# Mutations at the interface of a minibinder with RO2_1

The starting design was a 66-residue minibinder that laid two helices across the strands and neighbouring helices of its target, the de novo designed protein RO2_1. All structures and binding outcomes here were predicted rather than measured.

Target sequence: MGSSHHHHHHSSGLVPRGSHMRLVVLIVSNDKKLIEEARKMAEKANLELITVPGSPEEAIRLAQEIAEKAPGPVKVLVLITGSADPDEKTKAKKAAEEARKWNVRVRTVTSPDEAKRWIKEFSEE

Starting design: EEEEEEDYEDEIIRDFERDVRRNEKRIPRRFIRFLARILRRYFRRREPNSPASRRAIRFLRELMAA

Predicted structure:
């Protein structure tokens, strides 16, 4: 809306122009180096990255809740590191399957480079 | 000396608070309040009594009130 020229100088209080999907990254990790590298990439990509405590399953359910209840369109990427026991991996995989009908993506990463690649790819979707 | 296996949860929650404050000015207030409400519930659900969680819950309550 506004003019067809898309040039205006004003402070908008409702919806920032050029925004149509809010991007959120939740990261669950005890790997300090990986978290810092992911944060740097999120800053470069101008997206929200939030470090959260808890298990992978808990974070995935949080992501689903965010995607489900947000007051506008949102996508959530959950990045998970660490060597969870088999039961935790099974719970996380099931939660991720249930979250797929929402705008939730779940990725397990083993290196900072892998985390950065997923964040960059997520930001470009 | 201070070699520590510190409470990683506390460090994670401090990073969380810093991340929110850094982005607070850029994110619409409606969305910040929404995130604060959901995250406050998340921390209360997980560990409502730990010092780090109590700090995060208070921080988020203040965000919702602003």
């Amino acid at each position: 809306m506004g003019s067809s020229h898309h040039h205006h100088h004003h402070s908008s209080g409702l919806v920032p122009r050029g925004s149509h999907m809010r991007l959120v990254v939740l990261i669950v990790s005890n790997d300090k180096k990986l978290i810092e590298e992911a944060r740097k990439m999120a800053e470069k990509a101008n997206l929200e990255l939030i470090t959260v405590p808890g298990s992978p399953e808990e974070a995935i359910r949080l992501a689903q809740e965010i995607a489900e209840k947000a007051p506008g369109p949102v996508k959530v990427l959950v990045l998970i590191t660490g060597s969870a026991d088999p039961d935790e991996k099974t719970k996380a995989k099931k939660a991720a399957e249930e979250a797929r009908k929402w705008n939730v993506r779940v990725r397990t990463v083993t290196s900072p480079d892998e985390a950065k690649r997923w964040i960059k790819e997520f930001s470009e979707e | 000396e201070e070699e520590e296996e510190e409470d990683y949860e506390d460090e994670i929650i401090r990073d969380f608070e810093r991340d929110v404050r850094r982005n607070e000015k850029r994110i619409p207030r409606r969305f910040i309040r929404f995130l604060a409400r959901i995250l406050r519930r998340y921390f209360r659900r997980r560990e409502p009594n730990s010092p780090a969680s109590r700090r995060a819950i208070r921080f988020l309550r203040e965000l919702m009130a602003a």

On the binder's first helix, I12 and F16 covered target residues I50 to P53, while E11, D15 and D19 formed salt bridges with target K32 or R39. On the second helix, F31 and F34 lay against a largely nonpolar patch around target P71. Further along, binder Y42, F43 and R46 gathered around target P53, and binder R45 and R46 paired with target E65 and E58, respectively.

Below, residues belong to the binder unless marked as the target's. Each mutant was made from the best design so far, and its mutations were carried forward only where stated.

## 1. E11D/F34I/R45Q

The predicted interface of E11D/F34I/R45Q was far worse than that of the starting design. D11 preserved the salt bridge to target K32, but I34 reached only target K69 and P71, whereas phenylalanine had also covered target I66 and A70. Neutral Q45 lost the salt bridge to target E65. Reduced packing and the missing charge pair may both have contributed.

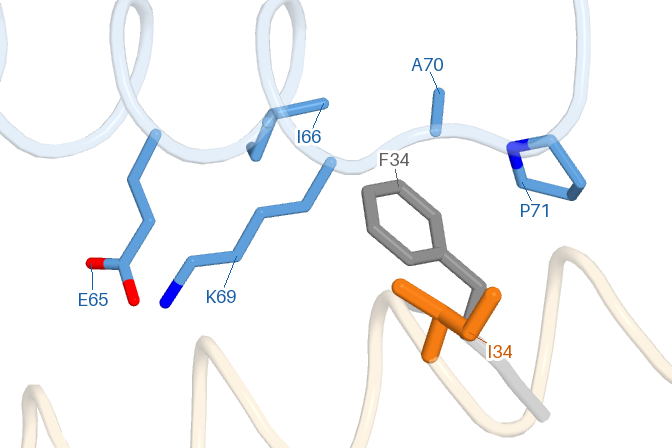
F34I beside target I66, K69, A70 and P71, with the old side chain in gray, the new one in orange and target residues in blue. Dashes in these pictures mark polar contacts in a single prediction; the text follows the consensus of the predictions, so the two can differ.

## 2. N23H/P28F

Set against the starting design, N23H/P28F was predicted to be worse. H23 gave up the asparagine's contact with target E48, while F28, in the loop between the helices, still rested against target R22. The binder shifted, breaking the salt bridges of E11 and D15. Replacing the rigid proline may have altered how the loop positioned the helices.

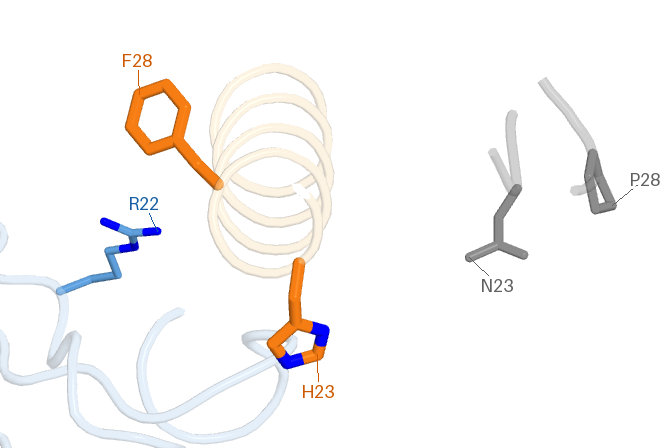
N23H and P28F near target R22, with the old binder laid onto the new pose.

## 3. D19L/P28Q

What D19L/P28Q did was reduce predicted binding. Leucine could not replace the salt bridge from D19 to target R39 and found no lasting partner, while Q28 only grazed target R22. The binder moved again, and F16 left target I50. Both mutants lacking P28 had thus shifted, although neither isolated that change.

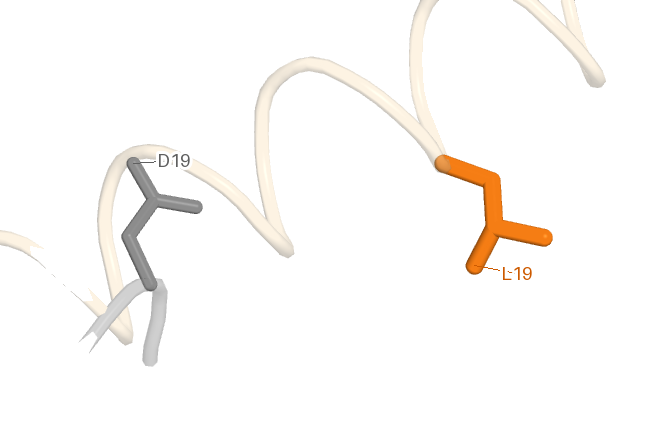
D19L with the old binder laid onto the new pose and no target residue near enough to be drawn.

## 4. R18W/R26H/F31L

As for R18W/R26H/F31L, this mutant was modelled as holding the target more loosely. W18 lost the salt bridge to target E36 and gained no packing, and H26 exchanged a hydrogen bond to target N46 for one from its own backbone to target R22. L31 retained target R22 but no longer reached target V24, P71 or V74, suggesting that leucine was too small for this patch.

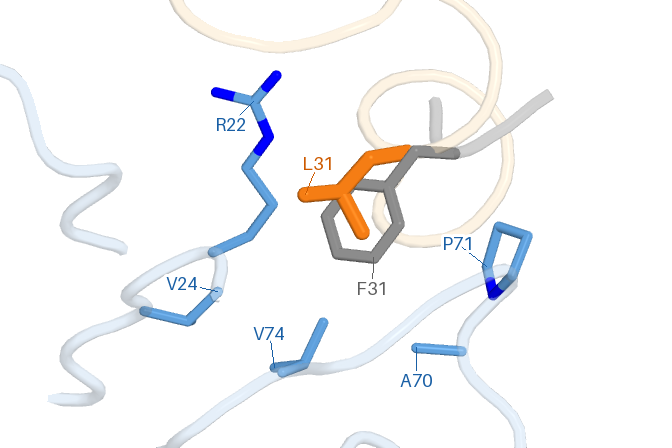
F31L beside target R22, V24, P71 and V74.

## 5. E5R/D15Y

One would expect E5R/D15Y to bind the target more tightly than the starting design. Position 5 had no stable target contact before or after. Y15 traded the aspartate's salt bridge with target R39 for packing against target I35, R39 and T51 and a hydrogen bond to target E36. N23 and R26 also gained hydrogen bonds to the target backbone at L49 and L47.

Tyrosine, a broad ring with a polar tip, plausibly suited this mixed surface, though an electrostatic contribution from R5 could not be excluded. Both mutations were carried forward.

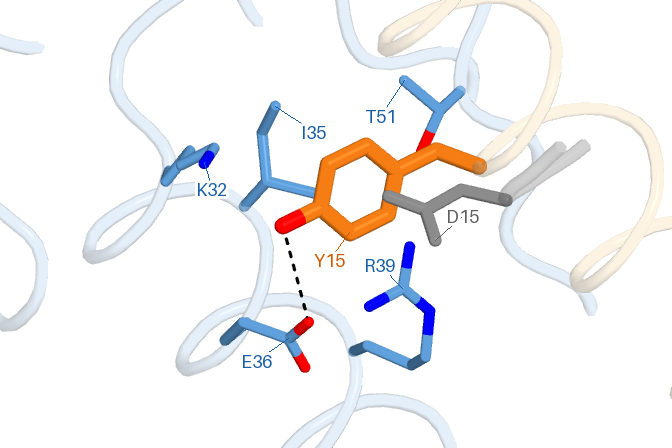
D15Y among target I35, E36, R39 and T51.

## 6. R22K/R41K/R46N

The computed interface of R22K/R41K/R46N was far poorer than that of the best design so far, now E5R/D15Y. The arginines had formed salt bridges with target E43, E65 and E58, respectively, and all of these disappeared. The shorter binder N46 still touched target E58 but no longer target P53 or G54. Keeping the positive charge at 22 and 41 did not preserve their pairings, perhaps because lysine lacks arginine's reach and forked hydrogen-bonding group.

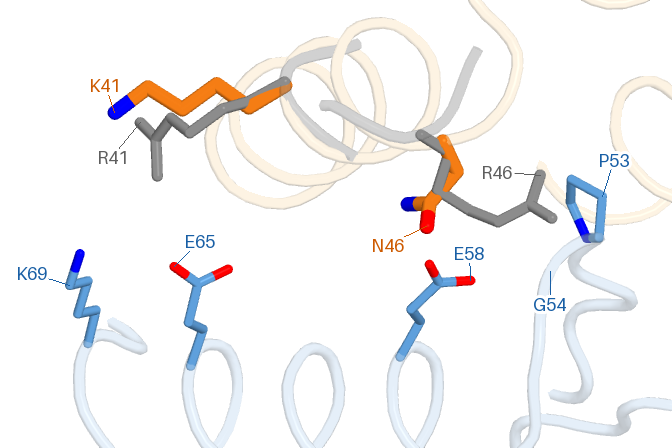
R46N and R41K with target P53, G54, E58, E65 and K69.

## 7. I12W/F16Y/P28E

Compared with the best design so far, I12W/F16Y/P28E came out far worse in prediction. W12 kept target P53 and Y16 kept target I50, but both lost target T51. Y15 also lost that contact, along with its hydrogen bond to target E36. A new salt bridge from E28 to target R22 did not compensate. The larger side chains may have kept the first helix from seating against the target strand.

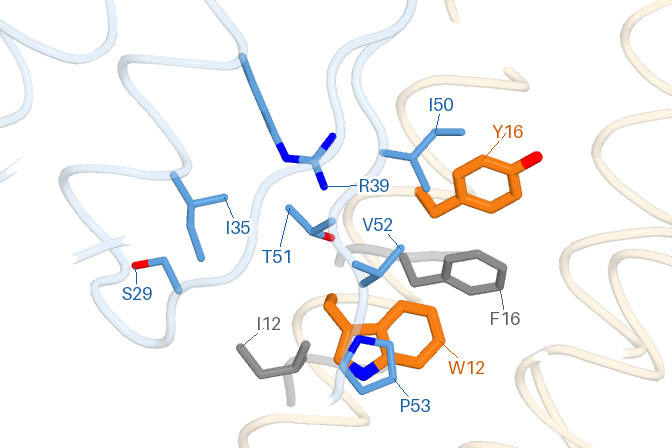
I12W and F16Y along target I50, T51, V52 and P53.

## 8. E9D/F43H

The effect of E9D/F43H was to weaken modelled binding. E9 had only brushed target P53, and D9 made no persistent contact. H43 still lay against that proline, but its smaller, more polar ring may have been a poorer partner than phenylalanine. The hydrogen bonds to the target backbone at L49 and L47 also vanished, which the local contacts did not explain.

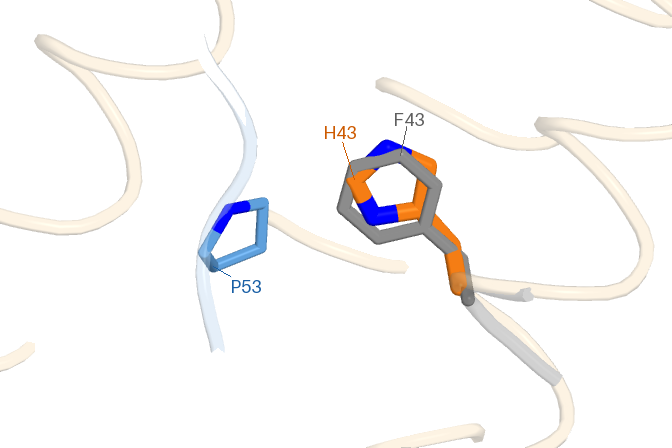
F43H next to target P53.

## 9. Y8H/R26E

With Y8H/R26E, the binder was predicted to grip the target less firmly. H8 remained against target N30 and added a hydrogen bond to it. R26 had hydrogen-bonded to target N46 and L47 and formed a salt bridge with target E48, whereas E26 made only glancing contacts. The charge reversal was the likelier cause, since glutamate cannot donate hydrogen bonds to backbone carbonyls and would repel target E48.

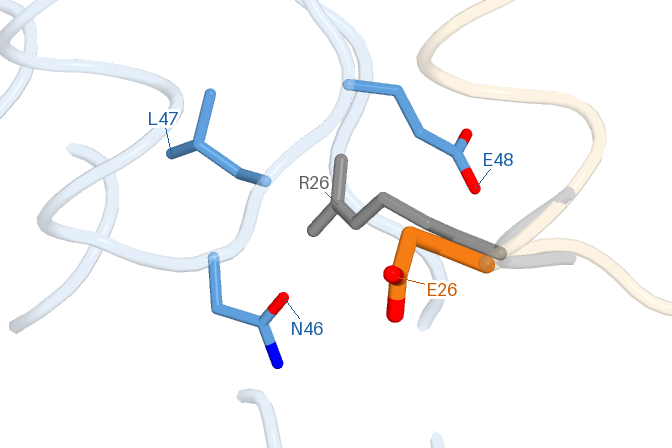
R26E near target N46, L47 and E48.

## 10. Y15S/N23K

Y15S/N23K would be expected to bind more weakly than the best design so far. S15 hydrogen-bonded to target R39 but lost the ring's packing and the bond to target E36. K23 gained a salt bridge with target E43 while giving up the hydrogen bond to the backbone of target L49. The new polar contacts apparently counted for less than those they replaced.

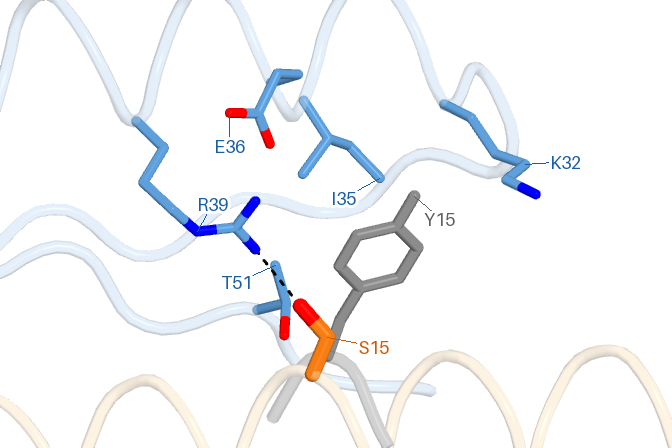
Y15S among target I35, E36, R39 and T51.

## 11. F16D/R46Q

For F16D/R46Q, the modelled interface was much worse than that of the best design so far. D16 abandoned the phenylalanine's packing against target I50 and T51, a surface probably ill suited to a small charged group. Q46 stayed beside target P53, but a hydrogen bond replaced the salt bridge to target E58. E11 also parted from target K32.

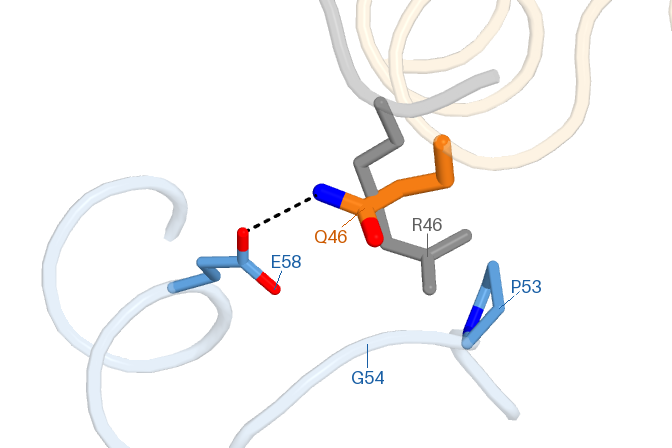
R46Q beside target P53, G54 and E58.

## 12. E1S/F31W/Y42F

Relative to the best design so far, E1S/F31W/Y42F was predicted to be better. Position 1 remained off the interface. W31 kept target R22, P71 and V74, lost target V24, and added target A70 and E48, forming a hydrogen bond to the latter. F42 gave up the tyrosine's hydrogen bond to the backbone of target P53 and packed against that residue instead, retaining target E58 and L62.

Tryptophan's large ring and NH donor plausibly matched a nonpolar patch with an acidic edge, although no mutation was tested alone. All three were carried forward alongside E5R/D15Y.

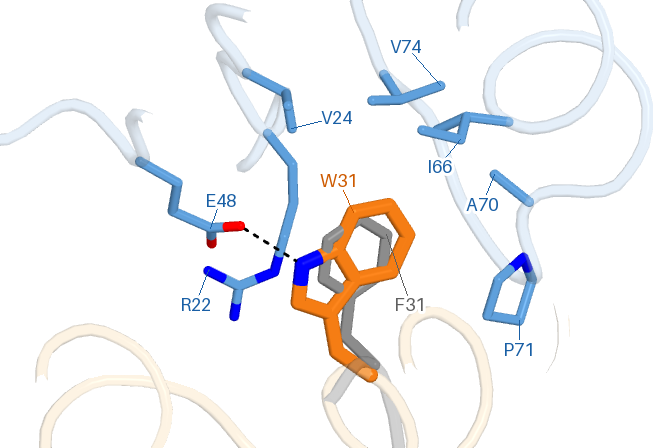
F31W among target R22, E48, A70, P71 and V74.

## 13. Y8A/E9N

Y8A/E9N left predicted binding essentially as it was. A8 lost the contact with target N30, N9 still only skimmed target P53, and I12 slipped off target T51 and V52. Positions 8 and 9 therefore appeared peripheral. The mutations were not retained.

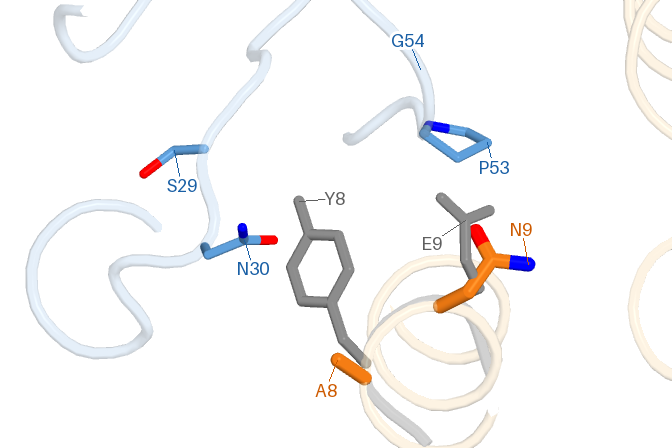
Y8A and E9N near target S29, N30, P53 and G54.

## 14. F42Y/R46K

In the case of F42Y/R46K, the computed hold on the target was far looser. Y42 regained its hydrogen bond to the backbone of target P53, and K46 preserved the salt bridge to target E58. Elsewhere, N23 lost its bond to target L49, and I38 replaced L35 against target I66. These modest changes did not explain so large a decline. Because tyrosine had served in earlier designs, losing the arginine may have mattered, but the two effects were not separated.

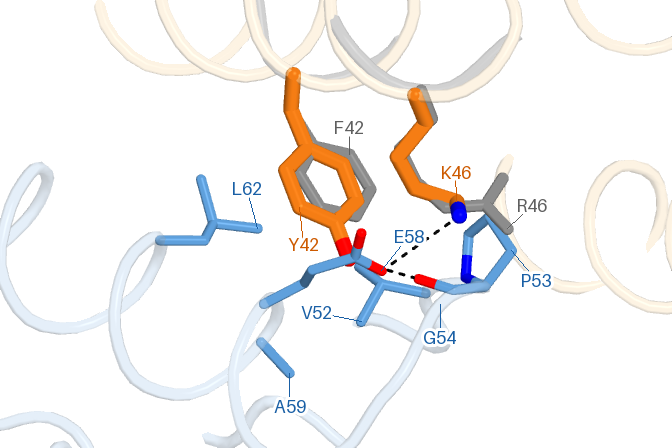
F42Y and R46K beside target P53, G54, E58 and L62.

## 15. Y8A/E11A/I12N

One would expect Y8A/E11A/I12N to bind far more weakly than the best design so far. A8 scarcely reached target N30, A11 lost the salt bridge to target K32, and polar N12 kept target T51 but not V52 or P53. N23 also lost its contacts with target E48 and L49. Since Y8A had been tolerated in mutant 13, the lost charge at 11 or lost hydrophobic character at 12 was the more probable cause.

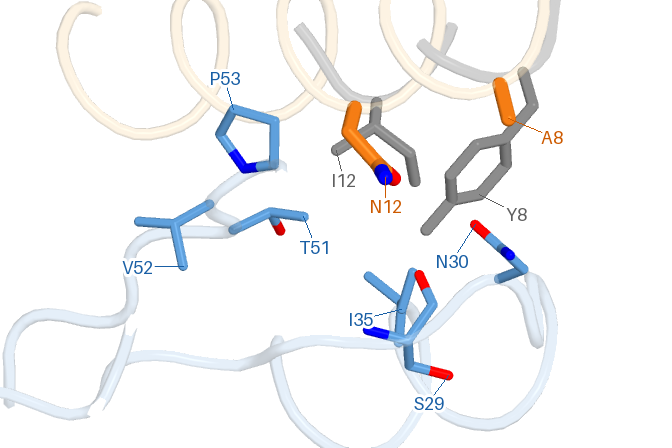
I12N and Y8A with target N30, T51, V52 and P53.

## 16. R26T/F42M

The interface predicted for R26T/F42M fell far below that of the best design so far. The short T26 lost the hydrogen bond to target N46. M42 kept target P53 and L62 but exchanged target E58 for V52, and Y15 and D19 lost packing along the target strand. Both a long hydrogen-bond donor at 26 and a flat, rigid ring at 42 may have helped seat the binder.

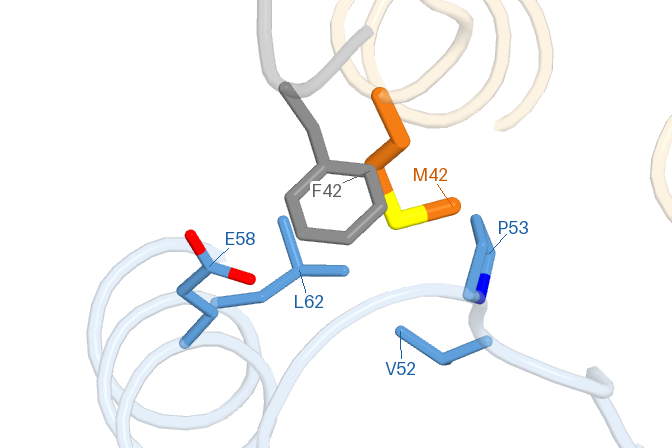
F42M among target V52, P53, E58 and L62.

## 17. F34L/R45N

Against the best design so far, F34L/R45N was computed to be far worse. L34 retained target K69 and A70 but lost target I66 and P71, while N45 lost the salt bridge to target E65. The binder shifted, and D19 no longer hydrogen-bonded to target T51. As in mutant 1, the ring at 34 and the charge at 45 were removed together, so either or both could have been responsible.

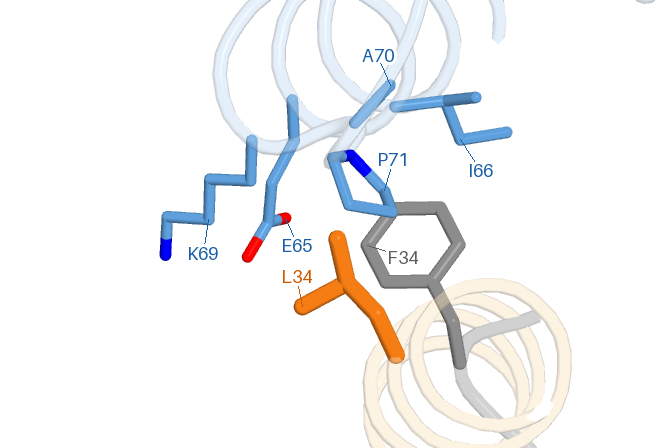
F34L beside target I66, K69, A70 and P71.

## Final design and target preferences

The best design overall was mutant 12, carrying E1S/E5R/D15Y/F31W/Y42F. It was predicted to bind far better than the starting design, and its interface was modelled with confidence.

Final design: SEEEREDYEDEIIRYFERDVRRNEKRIPRRWIRFLARILRRFFRRREPNSPASRRAIRFLRELMAA

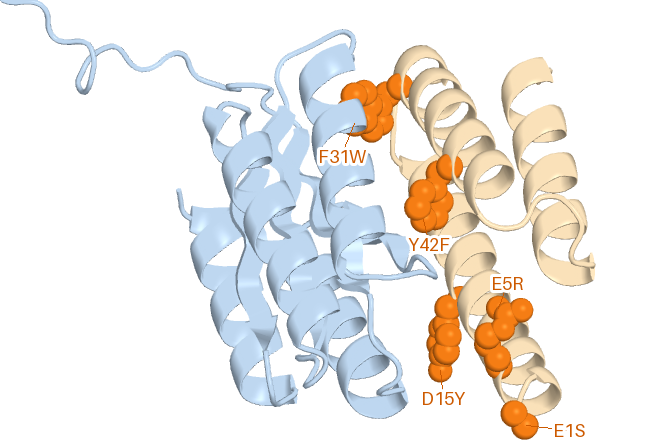
The final complex, with the target in pale blue, the binder in pale orange and side chains that differ from the start as orange spheres.

The predictions favored aromatic side chains on the target's nonpolar patches: Y15 near target I35 and T51, F16 on target I50, W31 and F34 around target P71, and F42 and F43 around target P53. Y15 and W31 also offered hydrogen bonds to adjacent target glutamates, E36 and E48. At position 12, designs with the medium-sized, hydrophobic isoleucine fared better than those with a bulky or polar replacement.

Around this core, the predictions favored arginines at 22, 45 and 46, facing target E43, E65 and E58, and an acidic residue at 11, facing target K32. They also favored keeping D19, N23 and R26 as hydrogen-bonding partners along target N46 to T51, and proline at 28. Positions 8 and 9 appeared more tolerant.

The changes to avoid, by these predictions, were shrinking the core rings, making hydrophobic contacts polar, and replacing interface arginines, even with lysine. A new salt bridge did not rescue mutants that also lost core packing. Because every mutant combined mutations, these preferences for individual positions remained inferences.